# Reshaping a minibinder against an archaeal HEPN domain protein

The target is an Apea-like HEPN domain-containing protein from Candidatus Aenigmatarchaeota archaeon. The sequence used here may represent just one domain.

Target sequence: MQEQKHIEALKEVMETIDFSIKDNRGLIVYQRRLTAMLSLGSQHILELYLHKINAIKPGTQLKHEWLKMEEKNLEMQLAGILTKSLSSIPDSSYIFALAKKIETDRNDLVYGSNLKNDNILREKISIFLDLKKFIEQKIGDII

The site is mostly helical. It mixes charged target residues (Glu12, Arg32, Arg33, Arg106) with nonpolar and aromatic ones (Ala36, Met37, Leu40, Val110, Tyr111).

Starting minibinder, 75 residues: MSEEVRRYLKELEKRIAAALLAVDAEEFEREYEKYKEIVRKHGSGEYSEESAPERLLELALEVLEKEAREERRRQ

Modelled complex:
């Protein structure tokens, strides 16, 4: 049940990426929706990964505010829910660094004024796709 | 915070989520400004200006996930 919820959310994220890239009105039209969906996608894919490798207890959720933290602070915050140290989780520094890049400036992009160009939106899409592909290499295809 | 205000905030949350998903920036901004004003004046507990951005995003995505599940069952 929890795994299927993650998969459904990630499908919606991938559909949002697809719609936004293909819309001839331009990517900035999707600034708010795309930013929100990439943030949710990074949370869901990290939770899915950590559950699949038995690194967190079943039903545990990561908070978005934790994904913005530096790794040392993140490890301290997660100490109560991890079943093994964050440093012992393969490639944890890499996957959490990518998630942090997605979470950076999220509220400014959702609640602030429109961007003048789509460069940061394209960058965040690329980062999310890299994260998803990396996780899929570890635990198998998600979608 | 009164029950009437709480019901109105929940209605605004639905409108904000729908505007986000419909890519309607003007409606999103209008409804979000209303939401912020009410939360500033009447907010307590889970309803605060600090928690509103995260709360609204999570609710919008729950709506989208629910709609996707319903569509798949029909197919």
């Amino acid at each position: 049940m929890q795994e299927q919820k993650h998969i459904e959310a990630l499908k919606e994220v991938m559909e949002t990426i697809d719609f936004s890239i293909k819309d001839n009105r331009g990517l900035i039209v999707y600034q708010r929706r795309l930013t929100a969906m990439l943030s949710l996608g990074s949370q869901h894919i990290l939770e899915l990964y950590l559950h699949k490798i038995n690194a967190i207890k079943p039903g545990t959720q990561l908070k978005h505010e934790w994904l913005k933290m530096e790794e040392k602070n993140l490890e301290m915050q997660l100490a109560g829910i991890l079943t093994k140290s964050l440093s012992s989780i393969p490639d944890s520094s890499y996957i959490f660094a990518l998630a942090k890049k997605i979470e950076t400036d999220r509220n400014d992009l959702v609640y602030g004024s429109n961007l003048k160009n789509d460069n940061i939106l394209r960058e965040k899409i690329s980062i999310f796709l890299d994260l998803k592909k990396f996780i899929e290499q570890k635990i198998g295809d998600i979608i | 915070m009164s029950e009437e205000v709480r019901r109105y905030l929940k209605e605004l949350e639905k409108r904000i989520a729908a505007a986000l998903l419909a890519v309607d920036a003007e409606e999103f901004e209008r409804e979000y400004e209303k939401y912020k004003e009410i939360v500033r004046k009447h907010g307590s507990g889970e309803y605060s200006e600090e928690s509103a951005p995260e709360r609204l995003l999570e609710l919008a995505l729950e709506v989208l996930e629910k709609e996707a599940r319903e569509e798949r069952r029909r197919q």

All structures and binding effects described here are computed predictions, not laboratory measurements.

Each design makes replacements in the parent, meaning the best design so far. Residues belong to the binder unless marked as the target's. The starting design has no reliable predicted placement on the target, so its contacts are unknown.

## p.Pro53Met and p.Leu57Gln

In helix 3, rigid Pro53 becomes flexible methionine and nonpolar Leu57 becomes polar glutamine. This design is a poorer predicted binder, and the parent stays. Its placement is also uncertain, so contacts cannot explain the result.

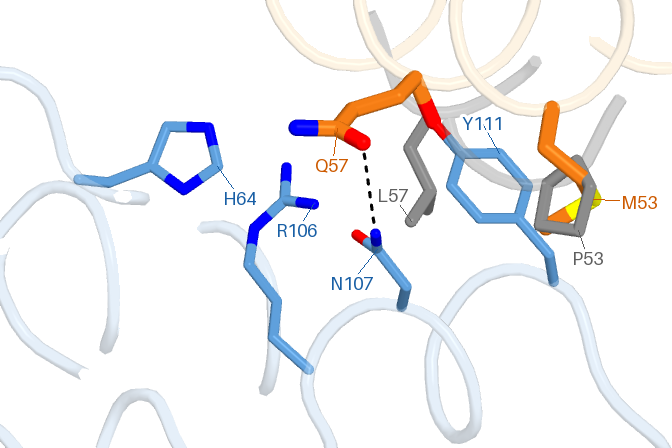
The p.Leu57Gln and p.Pro53Met replacements (old side chains gray, new orange) with target His64, Arg106, Asn107 and Tyr111 (blue), the parent overlaid on the new pose. Throughout, dashed lines are the polar contacts of just the one model drawn; the text goes by what most predictions agree on, which may be fewer bonds.

## p.Leu57Phe and p.Leu61Glu

Two helix 3 leucines change, one to an aromatic residue and one to an acid. The predicted effect is negative, so neither is kept. There is still no dependable interface to interpret.

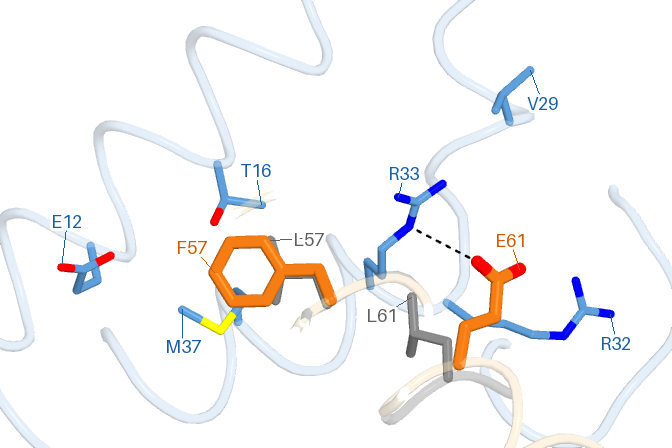
An overlay of p.Leu57Phe and p.Leu61Glu with target Glu12, Arg32, Arg33 and Met37.

## p.Val23Phe, p.Phe28Gln and p.Leu56Ile

Loop residue Val23 gains a ring, Phe28 in helix 2 loses one, and Leu56 in helix 3 changes its branching. The result is a poorer predicted binder and is set aside. How it would dock remains unclear.

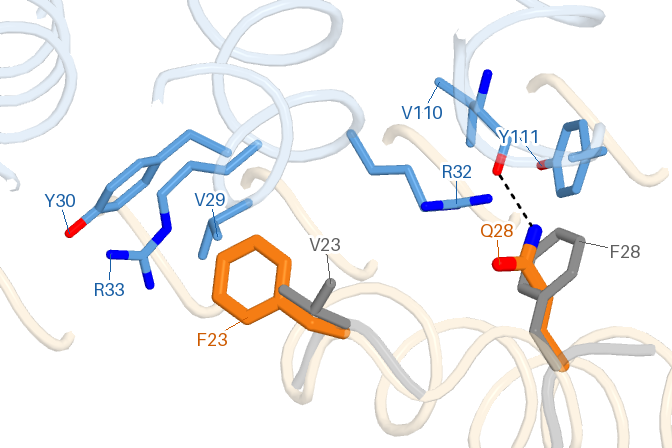
An overlay of p.Val23Phe and p.Phe28Gln with target Val29, Tyr30, Arg32 and Tyr111.

## p.Leu20Tyr, p.Pro53Asp and p.Glu58Gln

Leu20 in helix 1 becomes aromatic, while helix 3 gains a negative charge at position 53 and loses one at 58. Together they have a negative predicted effect, with no trustworthy pose to suggest why. The parent stands.

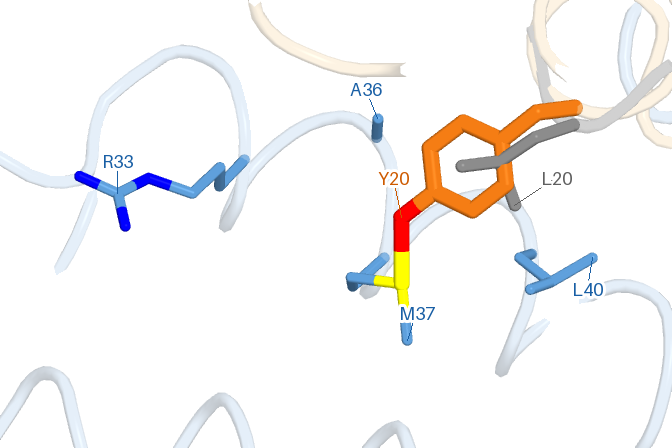
An overlay of p.Leu20Tyr with target Arg33, Ala36, Met37 and Leu40.

## p.Val23Ala and p.Ala25Leu

Val23 shrinks in the loop while Ala25 grows in helix 2. This shift of nonpolar bulk gives a poorer predicted binder, again of uncertain placement, and is dropped.

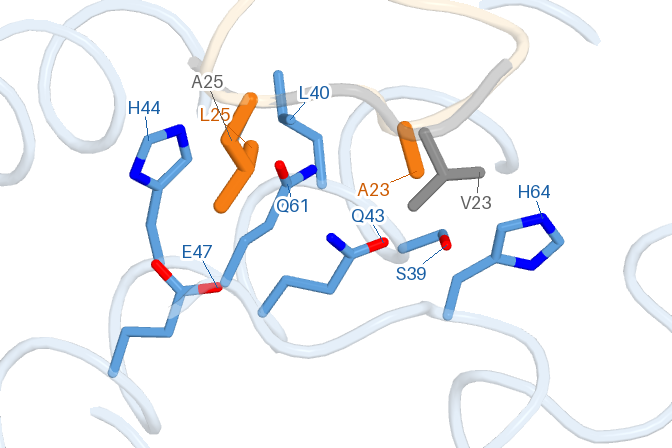
An overlay of p.Val23Ala and p.Ala25Leu with target Leu40, Gln43, His44 and His64.

## p.Tyr32Asp, p.Glu54Val and p.Leu56Phe

Helix 2 trades Tyr32 for a small acid. In helix 3, Glu54 turns nonpolar and Leu56 aromatic. The predicted effect is negative and docking stays unresolved, leaving the starting design as the parent.

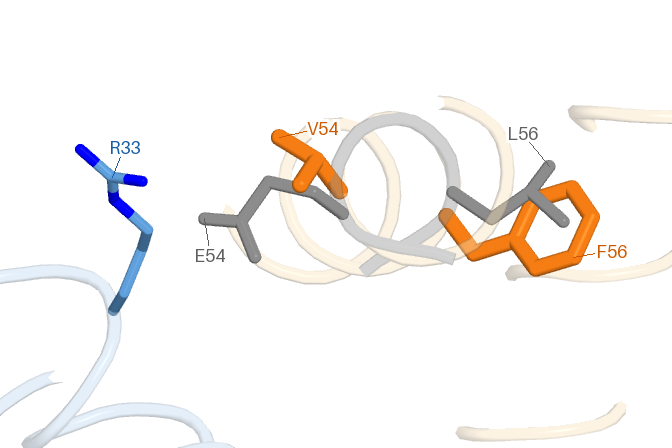
An overlay of p.Glu54Val and p.Leu56Phe with target Arg33.

## p.Ala60Leu and p.Ala68Ile

Two alanines about two turns apart in helix 3 become larger hydrophobic residues. This design is a far better predicted binder and becomes the parent.

The binder now adopts a well-defined pose. Ile68 rests against target Ala9 and Glu12, while Leu60 only grazes target Val110. The added bulk may fill out the binding face or steady the binder's helices, but neither replacement can be credited alone.

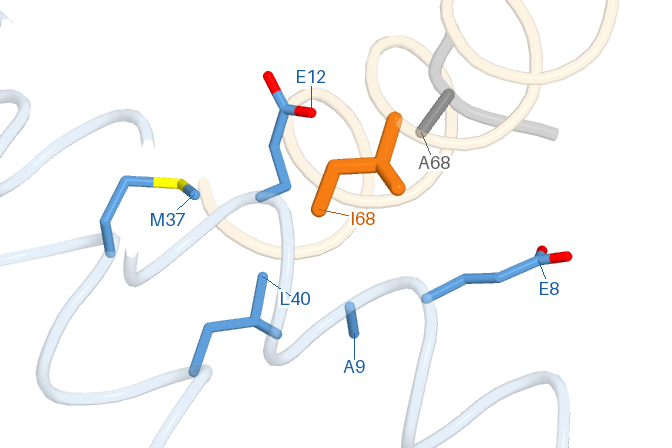
An overlay of p.Ala68Ile with target Glu8, Ala9, Glu12, Met37 and Leu40.

## p.Lys36Arg and p.Lys41Arg

Two helix 2 lysines, neither in lasting contact with the target, become arginines. The predicted effect is positive, and both carry forward into the new parent. The arginines keep the charge and likewise make no persistent target contact, so the interface does not explain the gain.

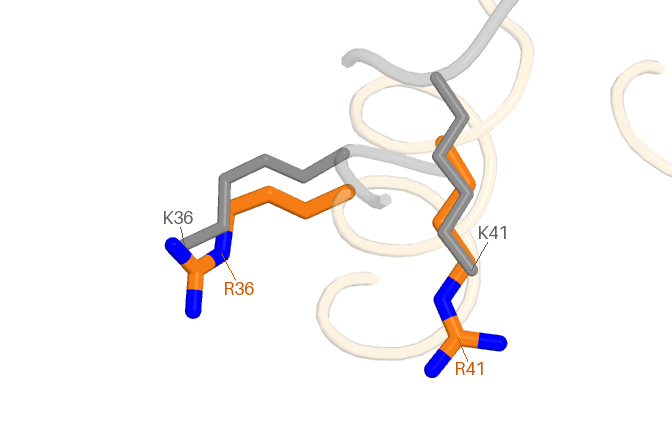
The p.Lys36Arg and p.Lys41Arg replacements, with no target residue near enough to draw.

## p.Leu20Tyr and p.Glu67Asp

Leu20 lies against target Arg32 and Arg33, and Glu67 in helix 3 forms a salt bridge with that same Arg33. Enlarging the first and shortening the second makes a poorer predicted binder, which is not kept.

Tyr20 still touches both arginines, but Asp67 loses the bridge, plausibly because it is one carbon shorter. Among other shifts, binder Glu65 now sits near target Glu12, where like charges may repel.

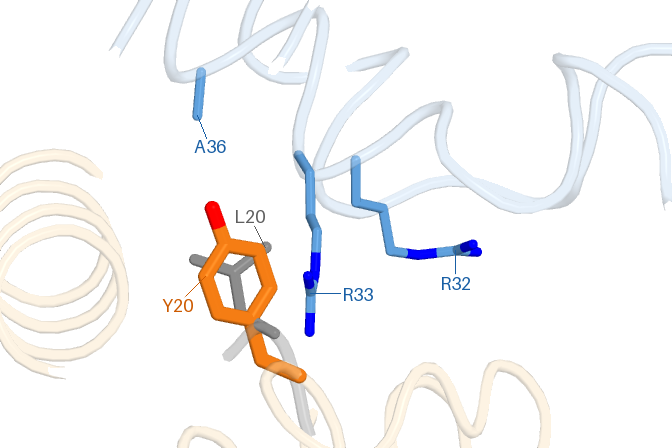
The p.Leu20Tyr replacement beside target Arg32, Arg33 and Ala36.

## p.Leu57His and p.Glu65Phe

Leu57 contacts target Arg106 and Val110 and has a backbone hydrogen bond with target Tyr111. Farther along helix 3, Glu65 touches target Leu40 and hydrogen-bonds to target His44. The predicted effect of replacing both is strongly negative, and the parent stays.

His57 keeps the backbone bond and adds hydrogen bonds to target Ser39 and Arg106, but leaves target Val110. Phe65 meets target Lys5, Ala9 and His44 without the hydrogen bond, and Arg72 comes off target Glu8. A bulky nonpolar ring may suit this largely polar patch badly, although His57 could share the cost.

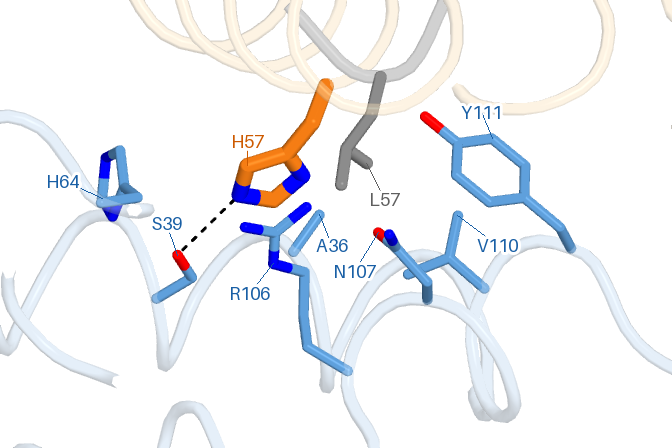
The p.Leu57His replacement among target Ser39, Arg106, Val110 and Tyr111.

## p.Phe28Ile and p.Leu56Met

Phe28 nestles against target Arg32, Val110 and Tyr111, and Leu56 leans on the same tyrosine. With isoleucine and methionine there, the design is a much poorer predicted binder and is discarded.

Met56 still reaches target Tyr111, but Ile28 touches only target Arg32, which loses its salt bridge to binder Glu29. The broad phenylalanine ring probably spans a surface that isoleucine cannot, though that replacement is not tested alone.

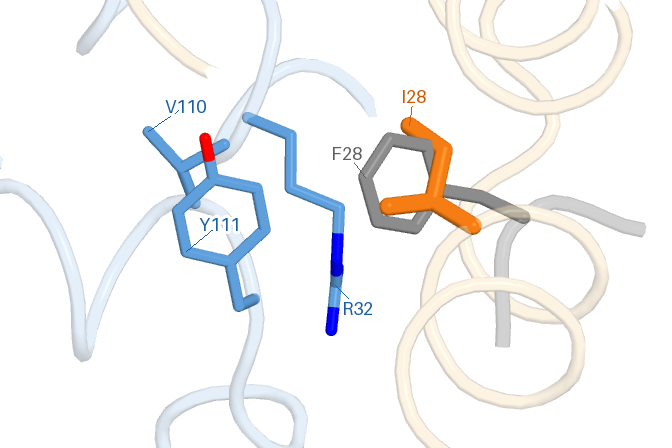
The p.Phe28Ile replacement facing target Arg32, Val110 and Tyr111.

## p.Leu20Tyr, p.Leu60Phe and p.Arg72Tyr

Three positions become aromatic. In the parent, Leu20 contacts target Arg32 and Arg33, and Leu60 brushes target Val110. Arg72, late in helix 3, touches target Glu8, lies near positively charged target Lys11 and forms a salt bridge with target Glu12.

The predicted effect is sharply negative, so none is retained. The binder no longer has a reliable placement. Crowding by the rings and removal of the arginine's charge are both possible causes.

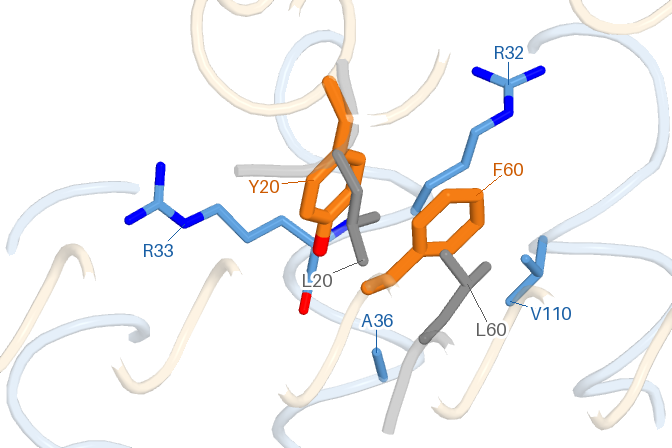
The p.Leu20Tyr and p.Leu60Phe replacements with target Arg32, Arg33, Ala36 and Val110.

## p.Val23Ile and p.Leu56Phe

Val23 sits against target Val29 and Tyr30, and Leu56 against target Tyr111. Both grow while staying hydrophobic. The design is a far poorer predicted binder, and the parent remains. The defined pose disappears, perhaps because one or both positions have little room for extra bulk.

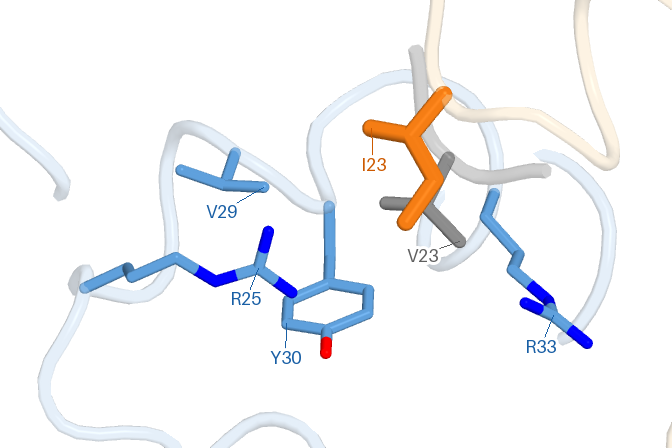
The p.Val23Ile replacement near target Arg25, Val29, Tyr30 and Arg33.

## p.Leu20Ile, p.Leu57His and p.Glu71Arg

Leu20 contacts target Arg32 and Arg33, Leu57 engages target Arg106, Val110 and Tyr111, and Glu71 in helix 3 just skims target Glu12. The predicted effect of the three replacements is about neutral, and the parent is retained.

Ile20 preserves the leucine's contacts, and Arg71 remains peripheral. His57 fits against target Ala36, Arg106 and Tyr111, again hydrogen-bonding to target Ser39 and Arg106. Elsewhere, Glu29 exchanges its salt bridge with target Arg32 for a hydrogen bond to target Asn114. Gains and losses may cancel. Since His57 is tolerated here, Phe65 looks the likelier cause of their earlier joint decline.

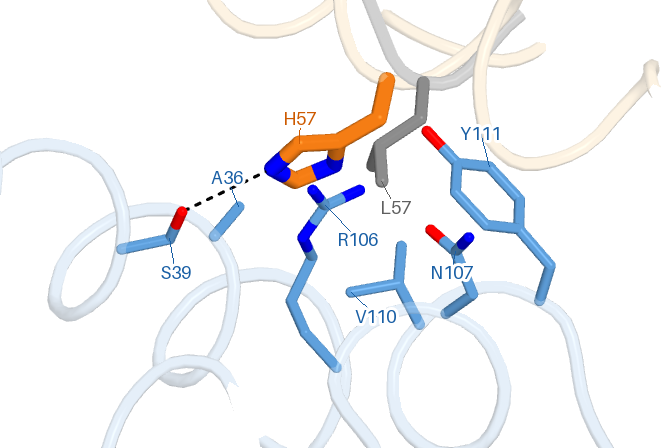
The p.Leu57His replacement with target Ala36, Ser39, Arg106 and Tyr111.

## p.Leu64Tyr and p.Glu67Gln

In helix 3, Leu64 covers target Ala36 and Met37, while Glu67 pairs with target Arg33. Replacing them yields a much poorer predicted binder, which goes no further. Its docking becomes uncertain. Tyrosine may be too large for this nonpolar patch, and neutral glutamine cannot form the salt bridge.

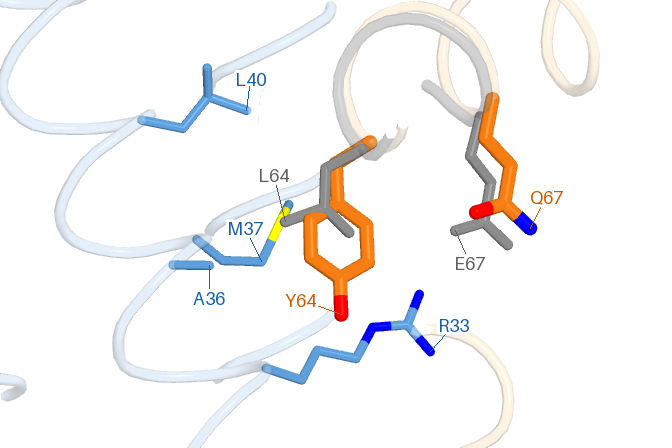
The p.Leu64Tyr and p.Glu67Gln replacements beside target Arg33, Ala36, Met37 and Leu40.

## p.Leu21Phe and p.Ile68Glu

Leu21 in helix 1 makes a backbone hydrogen bond to target Arg33, and Ile68 presses against target Ala9, Glu12 and Met37. These replacements have a large negative predicted effect and are dropped.

Phe21 lies against target Arg33 without that bond. Glu68 loses the isoleucine's packing and approaches target Glu8, suggesting that a useful nonpolar contact has given way to charge repulsion.

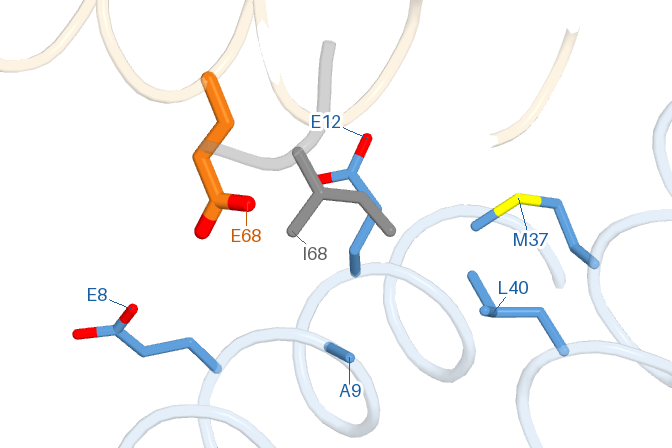
The p.Ile68Glu replacement near target Glu8, Ala9, Glu12 and Met37.

## p.Glu54Asp, p.Glu65His and p.Glu71Arg

Glu54 forms a salt bridge with target Arg106 and a hydrogen bond with target Asn107. Binder Glu65 contacts target Leu40 and His44, and Glu71 scarcely reaches target Glu12. With all three replaced, the design is a better predicted binder and becomes the parent.

Asp54 keeps both interactions, despite lying near the target's own Glu65. His65 touches and hydrogen-bonds to target Glu12, while Arg71 sits near the like charge of target Arg33. Leu57 and Leu61 gain contacts with target Ala36 and Met37 respectively, though some packing against target Tyr30 and Arg32 is lost. Giving target Glu12 a hydrogen-bond partner is a plausible benefit, but the replacements' contributions cannot be separated.

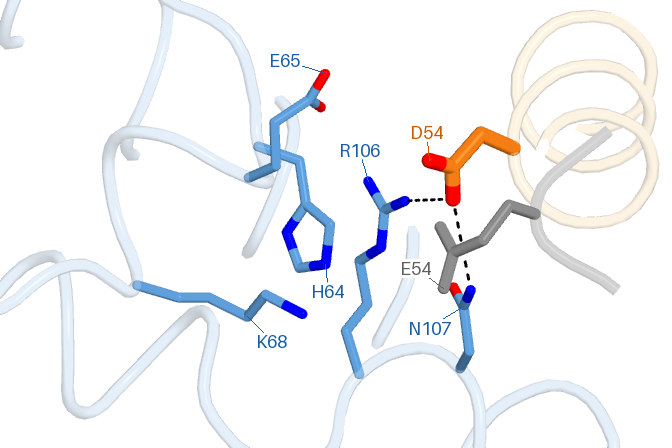
The p.Glu54Asp replacement with target His64, Glu65, Lys68, Arg106 and Asn107.

## The resulting design

That last design is the best overall, and a far better predicted binder than the start. It carries p.Lys36Arg, p.Lys41Arg, p.Glu54Asp, p.Ala60Leu, p.Glu65His, p.Ala68Ile and p.Glu71Arg, and its interface is confidently modelled.

Final sequence: MSEEVRRYLKELEKRIAAALLAVDAEEFEREYEKYREIVRRHGSGEYSEESAPDRLLELLLEVLHKEIRERRRRQ

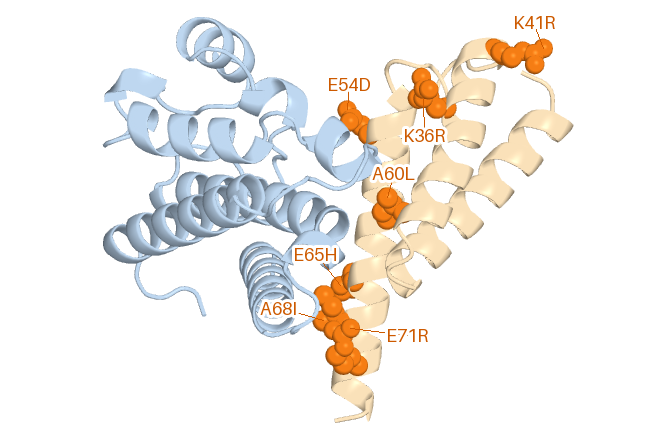
The whole final complex, with the target pale blue, the binder pale orange and side chains that differ from the start as orange spheres.

## What this target wants from a binder

The predictions favor a stripe of medium-sized hydrophobic side chains along helix 3. Leu57, Leu61 and Leu64 together cover target Ala36, Met37 and Leu40, and Ile68 extends the stripe to target Glu12. Leu60 accompanies the largest gain despite little direct contact. A second cluster surrounds target Tyr111 with aromatic Phe28 and Tyr32, aliphatic Leu56, and backbone hydrogen bonds involving Pro53 and Leu57. Modestly sized Leu20 and Val23 meet target Arg33 and Val29 respectively.

Around this packing, the favored design supplies complementary polar groups. Glu29, Asp54 and Glu67 pair with target Arg32, Arg106 and Arg33 in that order. Either acid makes the bridge from position 54, whereas position 67 appears to need glutamate's reach. His65 hydrogen-bonds to target Glu12, and Arg72 now pairs with target Glu15.

The predictions disfavor designs that put aromatic rings at positions 20, 56, 60 or 64, phenylalanine at 65 or an acid at 68, as well as those that remove the Phe28 ring or the Glu67 salt bridge. Because every replacement comes with others, these preferences are inferences from combinations.